Q: The target is chorismate mutase from Alphaproteobacteria: MPSMEDLLSKMTNIMAMRLRLMPEVAMHKWNNQLPVFDAAREEELLDKLTQMAMEFGIAEEAAKQLLQGQMDVAKKWQEEMISQWRHDHVGVFSNARDLHHEIRPEVAKFSKAMLEHVALLISMNISISQTPPCPADIPEIFWQEAFEALRNAVNHGQ

The starting minibinder is: MIPHDDLSRDERARPRIEALLLANEQNPGGDVDRTADLSDRFYRAAVPGADDALDEERDALAGF

Computed backbone of the complex, before any changes:
């Protein structure tokens, strides 16, 4: 039986791995002059992902809040980076990975793994009281906001 | 005849949860790829004929 701490650490690491893809997504959008935000697309994604999360055993409202929280953090971080690059007159990133063939498959993998581990912790009736230390490569404010969404889903997702 | 699809959402979720738990027991090191692979193998063994996620769901996950 894996310990509660092991499962919490694994779920937290999966969230971090998804967040670490957001700079790469932002670089692709910067290079191609694409917007970060599309409200109609986000609403459609939220709807589909909420149904998927419910099939893993996450209650509807918890699923919506978790997914919205993670999407909001990703959007805010991407917007902050693009705003800074615009201010600094940054050129095109030559090392950016392809969004559709390289980045999105990893986003899909970590997103599914995150939802599955949230559902597992809910099924085990685990309560999370502390936010783990922020990794050095993720801004503290986004880490805190993303983990709060995760914690709320685990604590209230029944 | 009433299809087995009438199982509750919680009842449908249980085999997936159990597969993931077993995968974590066998991969305590935390490798996401290995854990996911083990979980899928255990789930498919427990639910014969289980399908992968639909293309639309994969696209939604990728856009999340």
């Amino acid at each position: 039986m894996p310990s509660m701490e092991d499962l919490l650490s694994k779920m937290t690491n999966i969230m971090a791995m998804r967040l670490r893809l957001m700079p790469e997504v932002a670089m692709h959008k910067w290079n191609n002059q694409l917007p970060v935000f599309d409200a109609a697309r986000e609403e459609e994604l939220l709807d589909k992902l909420t149904q998927m999360a419910m099939e893993f055993g996450i209650a509807e409202e918890a699923a919506k809040q978790l997914l919205q929280g993670q999407m909001d953090v990703a959007k805010k971080w991407q917007e902050e980076m693009i705003s800074q690059w615009r201010h600094d007159h940054v050129g095109v990133f030559s090392n950016a990975r392809d969004l559709h063939h390289e980045i999105r498959p990893e986003v899909a993998k970590f997103s599914k793994a995150m939802l599955e581990h949230v559902a597992l912790l809910i099924s085990m009736n685990i309560s999370i009281s502390q936010t783990p230390p922020c990794p050095a490569d993720i801004p503290e404010i986004f880490w805190q906001e993303a983990f709060e969404a995760l914690r709320n889903a685990v604590n209230h997702g029944q | 005849m009433i299809p087995h699809d009438d199982l509750s959402r919680d009842e449908r979720a249980r085999p997936r949860i159990e597969a993931l738990l077993l995968a974590n027991e066998q991969n305590p090191g935390g490798d996401v790829d290995r854990t996911a692979d083990l979980s899928d193998r255990f789930y498919r063994a427990a639910v014969p004929g289980a399908d992968d996620a639909l293309d639309e769901e994969r696209d939604a996950l990728a856009g999340f």

A: Every structure and binding effect here is computed, so however plausible, each remains an unmeasured prediction.

Q: What happens when the binder takes R16E and A60E?

A: The pair brings a large predicted loss. Binder R16 originally forms a salt bridge with target E116, and A60 rests against target K48 and L49. The variant has no reliable placement, so neither mutation can be singled out, though reversing the charge beside E116 could turn attraction into repulsion.

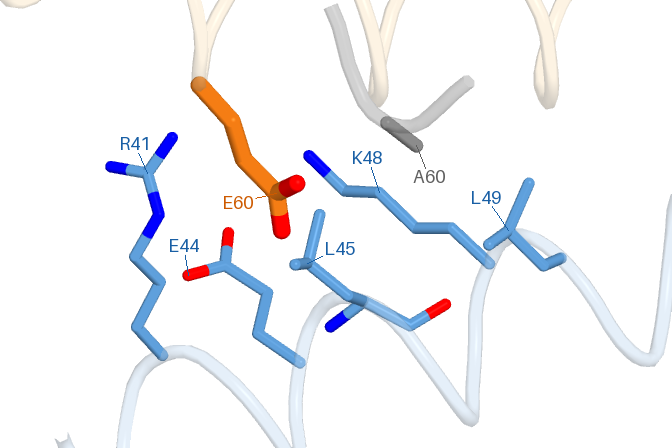
A60E, overlaid on the earlier pose near target K48 and L49, with the old side chain gray, the new one orange and target residues blue. Only one of the repeated predictions is pictured each time, with dashes for its possible hydrogen bonds; only those that persist from model to model count as bonds in the text.

Q: What about R9K with N24Q?

A: This ranks far worse. Lysine still touches target M54 but lacks arginine's salt bridge to target E55. Glutamine keeps asparagine's hydrogen bond to target H117 but loses target K10, P2 and L7. Even similar side chains differ in reach, which may matter here.

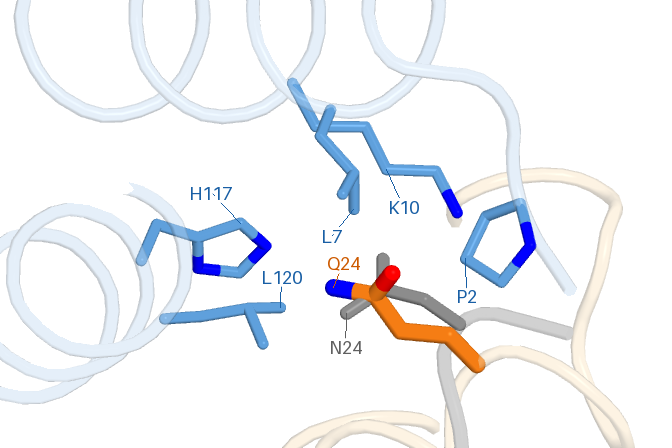
N24Q with target P2, L7, K10 and H117.

Q: And A62Y, in the binder's third helix?

A: Predicted binding is essentially unchanged. Alanine touches target R104, whereas tyrosine finds no lasting partner, so the ring seems to add nothing. The starting sequence remains the working design.

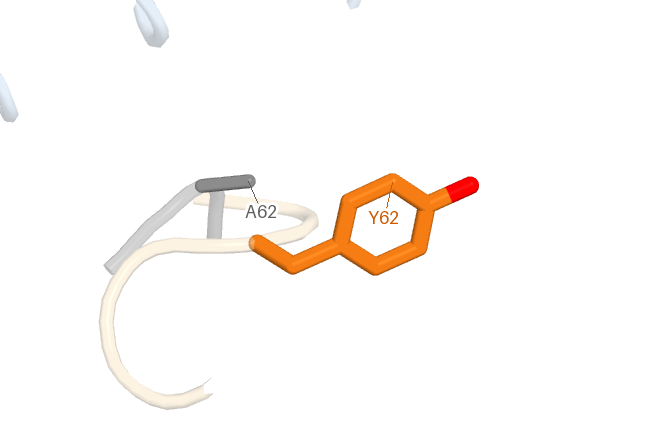
A62Y, with the old binder overlaid on the new pose and no target residue near enough to draw.

Q: How do R9M and L20Q fare?

A: They are predicted to bind far worse, and no dependable pose emerges. Methionine cannot replace binder R9's salt bridge to target E55, while glutamine puts a polar group where L20 nestles against target E116, H117 and L120. Either could be costly.

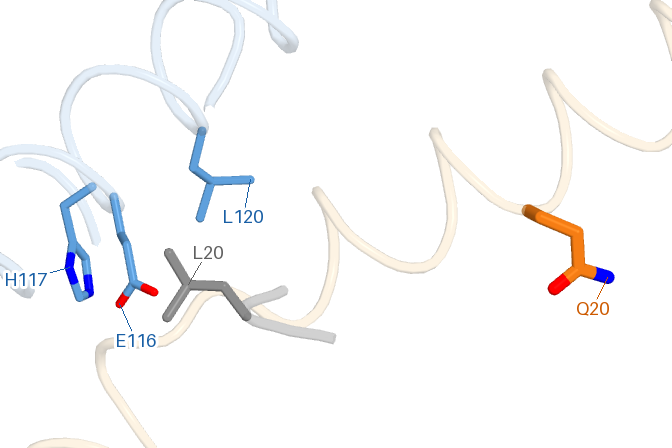
L20Q, overlaid on the earlier pose, with target E116, H117 and L120.

Q: What does the step with D31E and D40E do?

A: It is predicted to impair binding severely. Binder D31 only grazes target K10, while D40 forms a salt bridge with target K112. Both mutations keep the charge and add one carbon, yet the variant cannot be placed with confidence. The old contacts do not explain so large a drop.

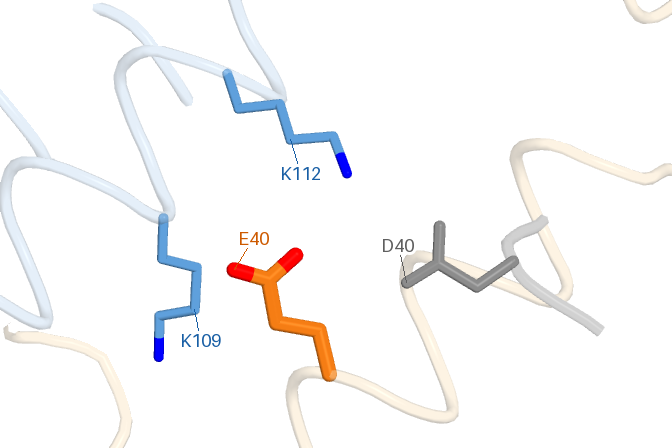
D40E, overlaid on the earlier pose, with target K109 and K112.

Q: What about N24V with D33Y?

A: The ranking holds about level, so neither is kept. Valine gives up hydrogen bonds to target K10 and H117 but lies against P2, L7 and K10. Tyrosine trades a salt bridge with target K109 for contact with target M17, K109 and F110 and a hydrogen bond to E106. The new packing may offset the lost polar bonds.

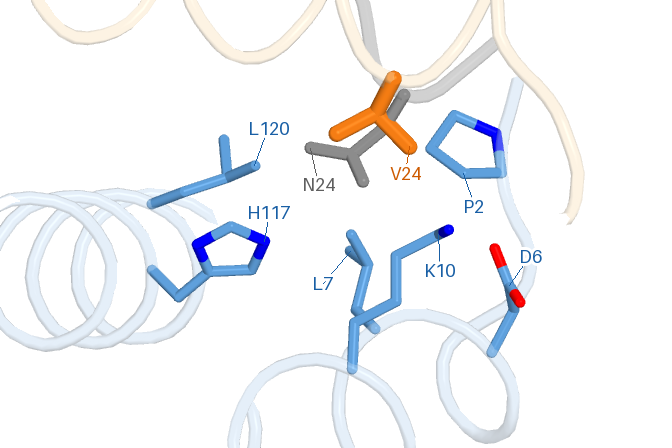
N24V with target P2, L7, K10 and H117.

Q: What does L61F do in the third helix?

A: It gives a predicted gain and enters the working design. Like leucine, phenylalanine touches target L49, A108, S111 and K112, but it gives up M52 and reaches F56 and L115. The larger ring probably fills this mostly hydrophobic pocket more fully. Nearby, binder A60 picks up target M52, and the backbone of binder G63 hydrogen-bonds to target R41.

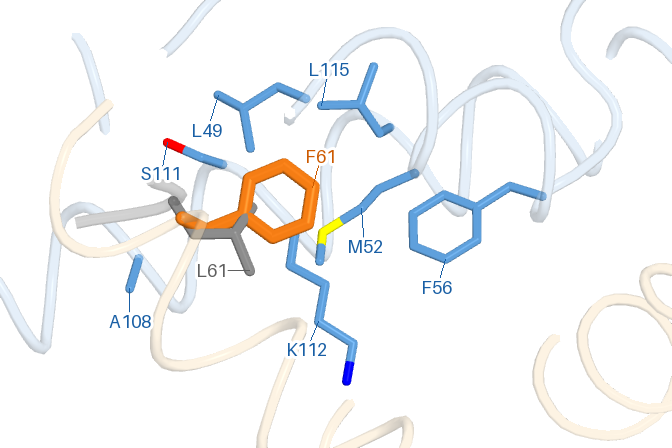
L61F among target L49, M52, F56, A108 and L115.

Q: How about P28L with E56Q?

A: The result is a large predicted loss, with no trustworthy pose. Binder P28 and E56 only brush target D6 and M52, respectively, so contacts offer little explanation. Proline may help shape its loop, but this step cannot establish that.

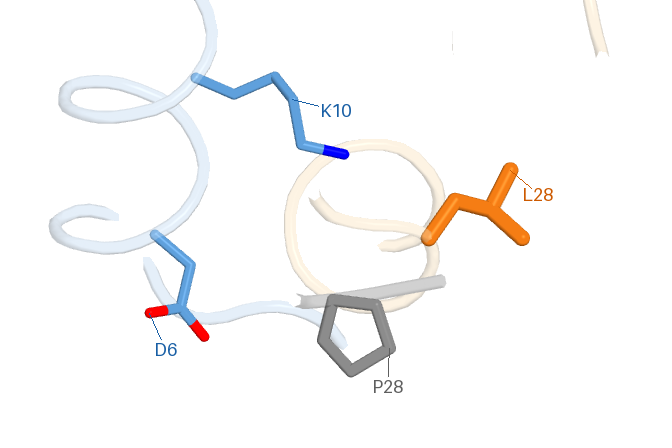
P28L, overlaid on the earlier pose, with target D6 and K10.

Q: And L54I with F61Q?

A: That variant is predicted to bind worse. Binder position 54 loses only a faint contact with target K112, but glutamine at 61 retains just K112 from the whole pocket. Losing the ring's hydrophobic packing is the likelier cause, though the mutations are not separated.

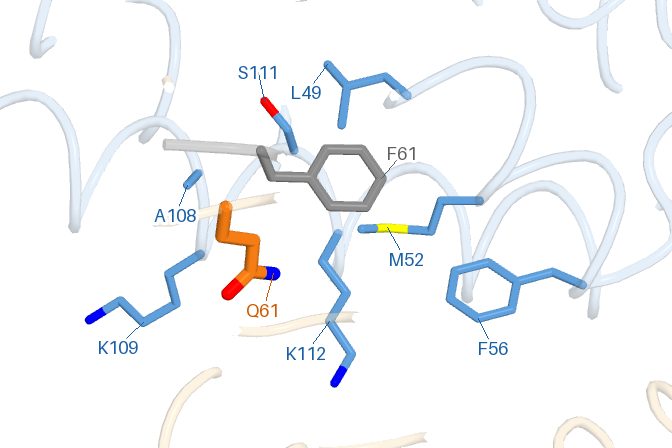
F61Q with target L49, F56, A108 and K112.

Q: What comes of R16Q and A62M?

A: Together they rank far worse, and the pose is uncertain. Glutamine lacks the charge for binder R16's salt bridge to target E116, while methionine adds bulk where A62 skims target R104 and A108. Since tyrosine was tolerated at 62, suspicion leans toward R16Q.

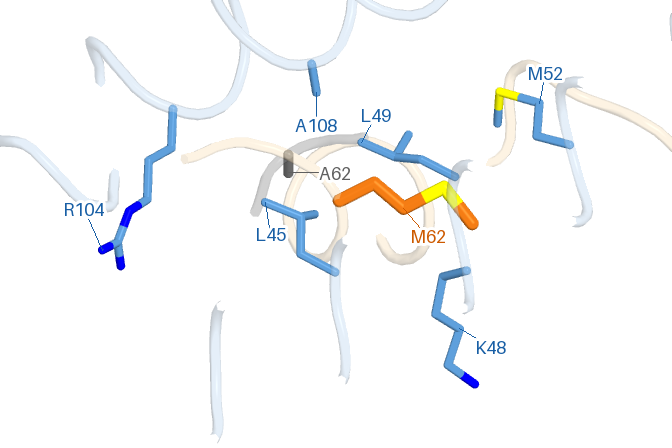
A62M with target L45, L49, R104 and A108.

Q: What about I17M with F61W?

A: There is no appreciable predicted change, and the working design stays. Methionine touches target A119 and L120 just as isoleucine does. Tryptophan keeps phenylalanine's pocket contacts and adds target M52, suggesting room for a larger aromatic ring without a clear benefit.

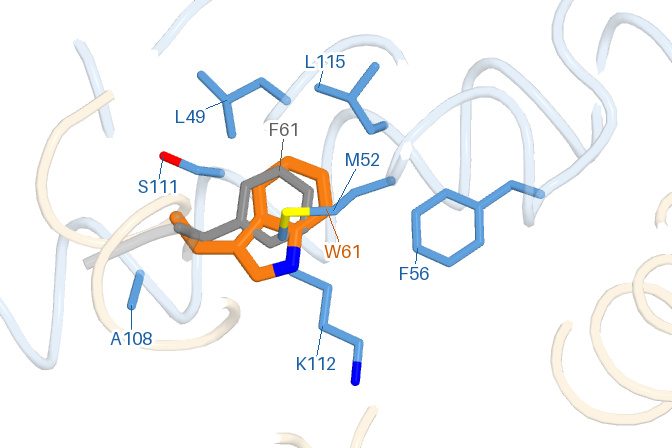
F61W among target L49, M52, F56 and L115.

Q: How does the binder respond to R58Q and G63D?

A: The pair is predicted to improve binding, and both join L61F in the working design. Binder position 58 is marginal before and after, grazing target A108. Aspartate at 63 replaces glycine's backbone hydrogen bond to target R41 with salt bridges to R41 and R104, and also touches L45. An acid between two arginines is a plausible source of the gain, although removing R58's positive charge may also help.

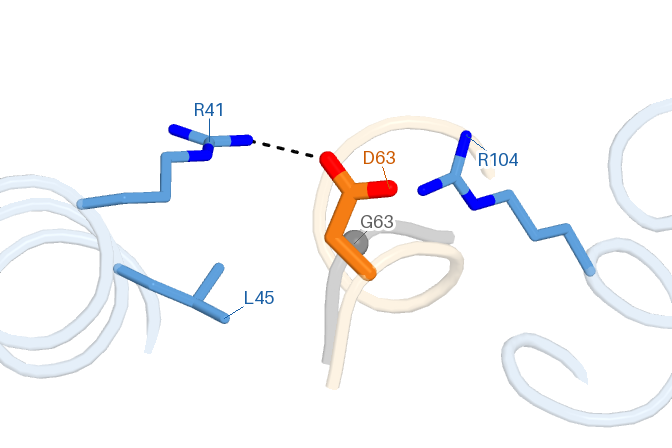
G63D with target R41, L45 and R104.

Q: What does F64L do at the binder's C-terminus?

A: It ranks about the same and is not adopted. Leucine keeps the backbone hydrogen bond to target R18 and the packing against R18, L49, L67, M71 and S111, giving up Q70. This site appears content with a sizeable hydrophobic group, aromatic or not.

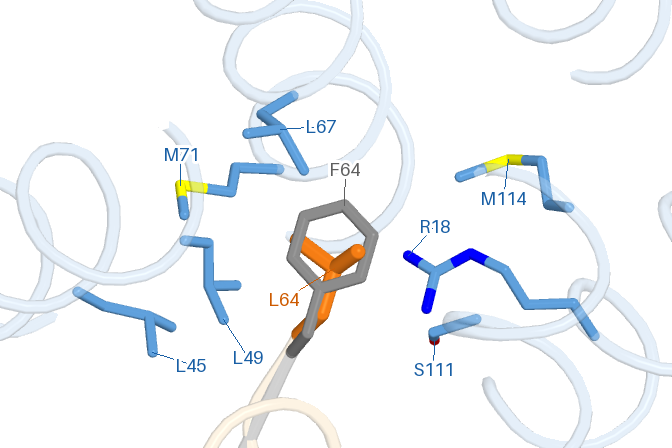
F64L with target R18, L49, L67 and M71.

Q: And F61R?

A: A large predicted loss follows. Arginine holds only target A108, abandoning L49, F56, S111, K112 and L115. A positive charge probably suits neither the hydrophobic pocket nor the lysine bordering it.

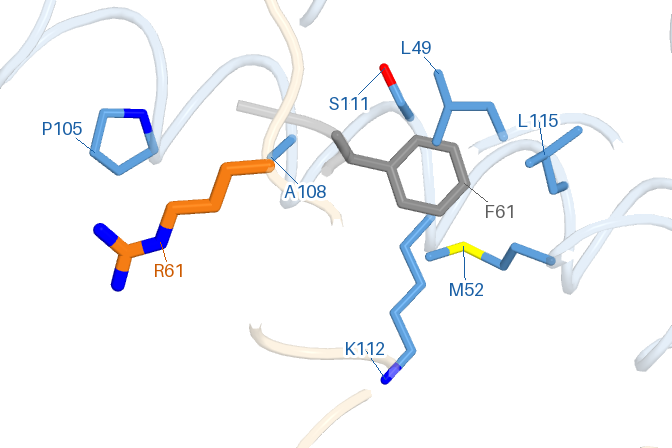
F61R with target L49, A108, K112 and L115.

Q: What about F61I?

A: Isoleucine is predicted to bind far worse. It touches target L49, M52, A108, S111 and K112 but misses F56 and L115, so hydrophobicity alone seems insufficient. Leucine had those same partners, and contacts do not fully explain the size of the drop. Isoleucine's branching near the backbone may fit this helical site poorly.

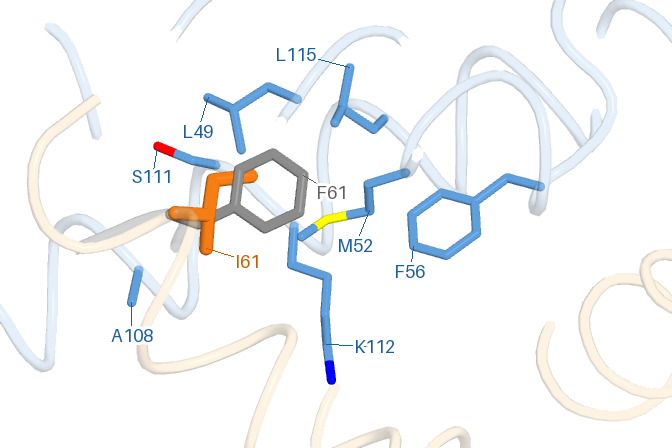
F61I among target L49, M52, F56 and L115.

Q: How does D33E fare in the second helix?

A: Predicted binding hardly moves, so aspartate stays. Both acids form a salt bridge with target K109 and lie against K109 and F110. The flexible lysine can presumably accommodate either length.

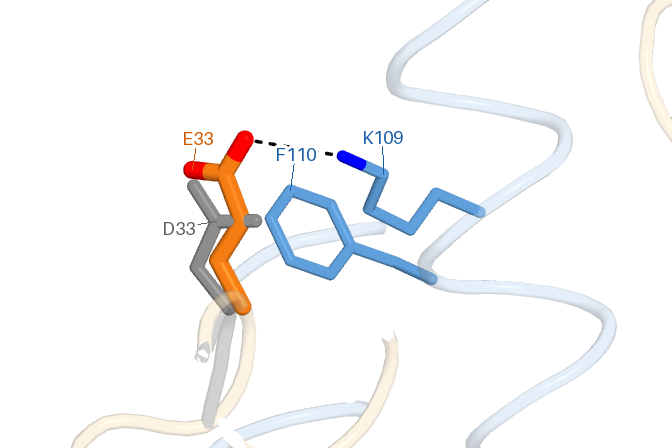
D33E with target K109 and F110.

Q: What happens with Q58L and A62D?

A: They rank far worse. The pose shifts: leucine meets target L49 and M52, where glutamine only skimmed P105 and A108. Aspartate leaves alanine's partner, target R104, for a salt bridge with R18 and a hydrogen bond to S111. Meanwhile, binder R12 loses its salt bridge to target E55, and binder R16 its packing against target E116. The new local contacts may come at the expense of the wider interface.

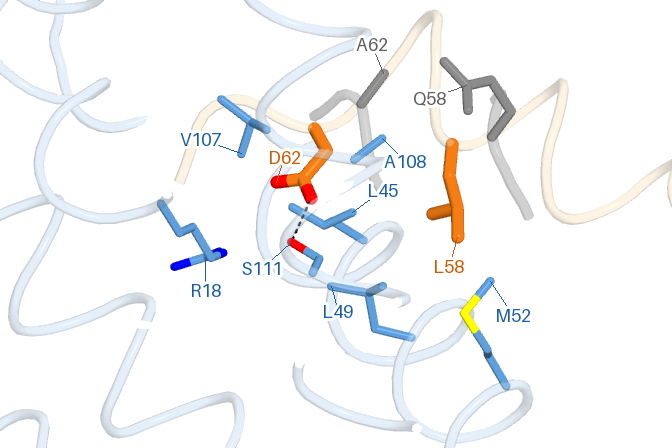
A62D and Q58L with target R18, L49, M52 and S111.

Q: And R12M, in the first helix?

A: This mutation alone causes a large predicted loss. Methionine still touches target E55 but cannot form arginine's salt bridge, which suggests that the charge matters. Binder E25 also loses its hydrogen bond to the backbone of target M1.

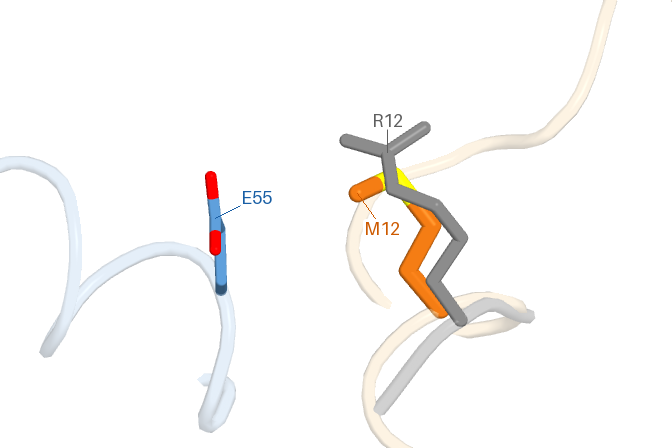
R12M with target E55.

Q: What about E57K with D63E?

A: The combination is predicted to impair binding sharply and is not kept. Lysine at 57 loses glutamate's salt bridge to target K112 and its contact with target F56, touching M52 instead. Glutamate at 63 still pairs with target R41 but no longer with R104. Either lost salt bridge could contribute.

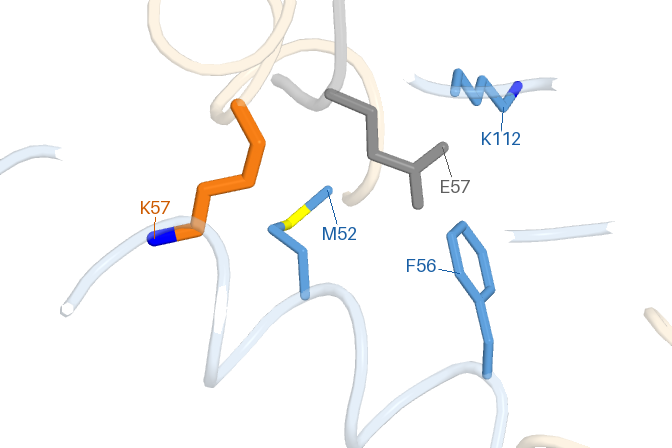
E57K with target M52, F56 and K112.

Q: Which design is best overall?

A: The working design with R58Q, L61F and G63D ranks better than the start and has a confidently predicted interface: MIPHDDLSRDERARPRIEALLLANEQNPGGDVDRTADLSDRFYRAAVPGADDALDEEQDAFADF

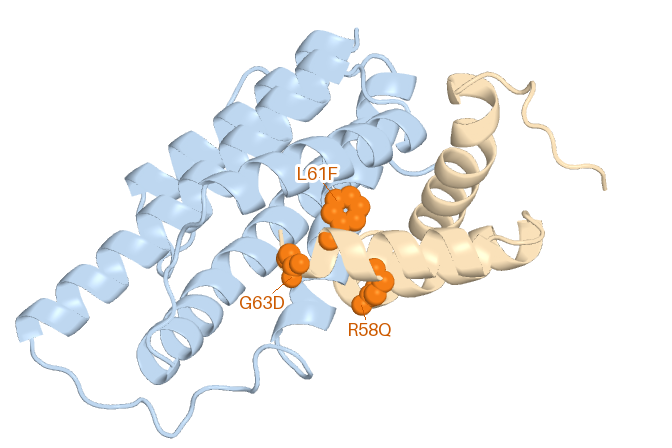
The final complex, with the target pale blue, the binder pale orange and the mutated side chains as orange spheres.

Q: What does this target want from a binder?

A: The predictions favor an aromatic side chain at binder position 61, reaching target F56 and L115 in the pocket shared with L49 and A108. Phenylalanine serves, and tryptophan appears comparable. Position 64 accepts phenylalanine or leucine against target L49, L67 and M71. Between them, aspartate at 63 pairs with target R41 and R104, though its predicted benefit is seen only together with Q58.

On the first helix, the predictions favor arginine at 12, facing target E55. With less certainty, since their mutations come in pairs, they favor arginines at 9 and 16 for target E55 and E116, and leucine at 20 against target L120. Binder acids D40 and E57 complement target K112, with the same caveat. Positions 17, 24 and 33 tolerate some substitutions, and 62 tolerates tyrosine.

The predictions argue against arginine, isoleucine and probably glutamine at 61, against removing the charge at 12, and against gaining local contacts by displacing the rest of the binder. Even mutations that preserve charge deserve caution, since several accompany large predicted losses.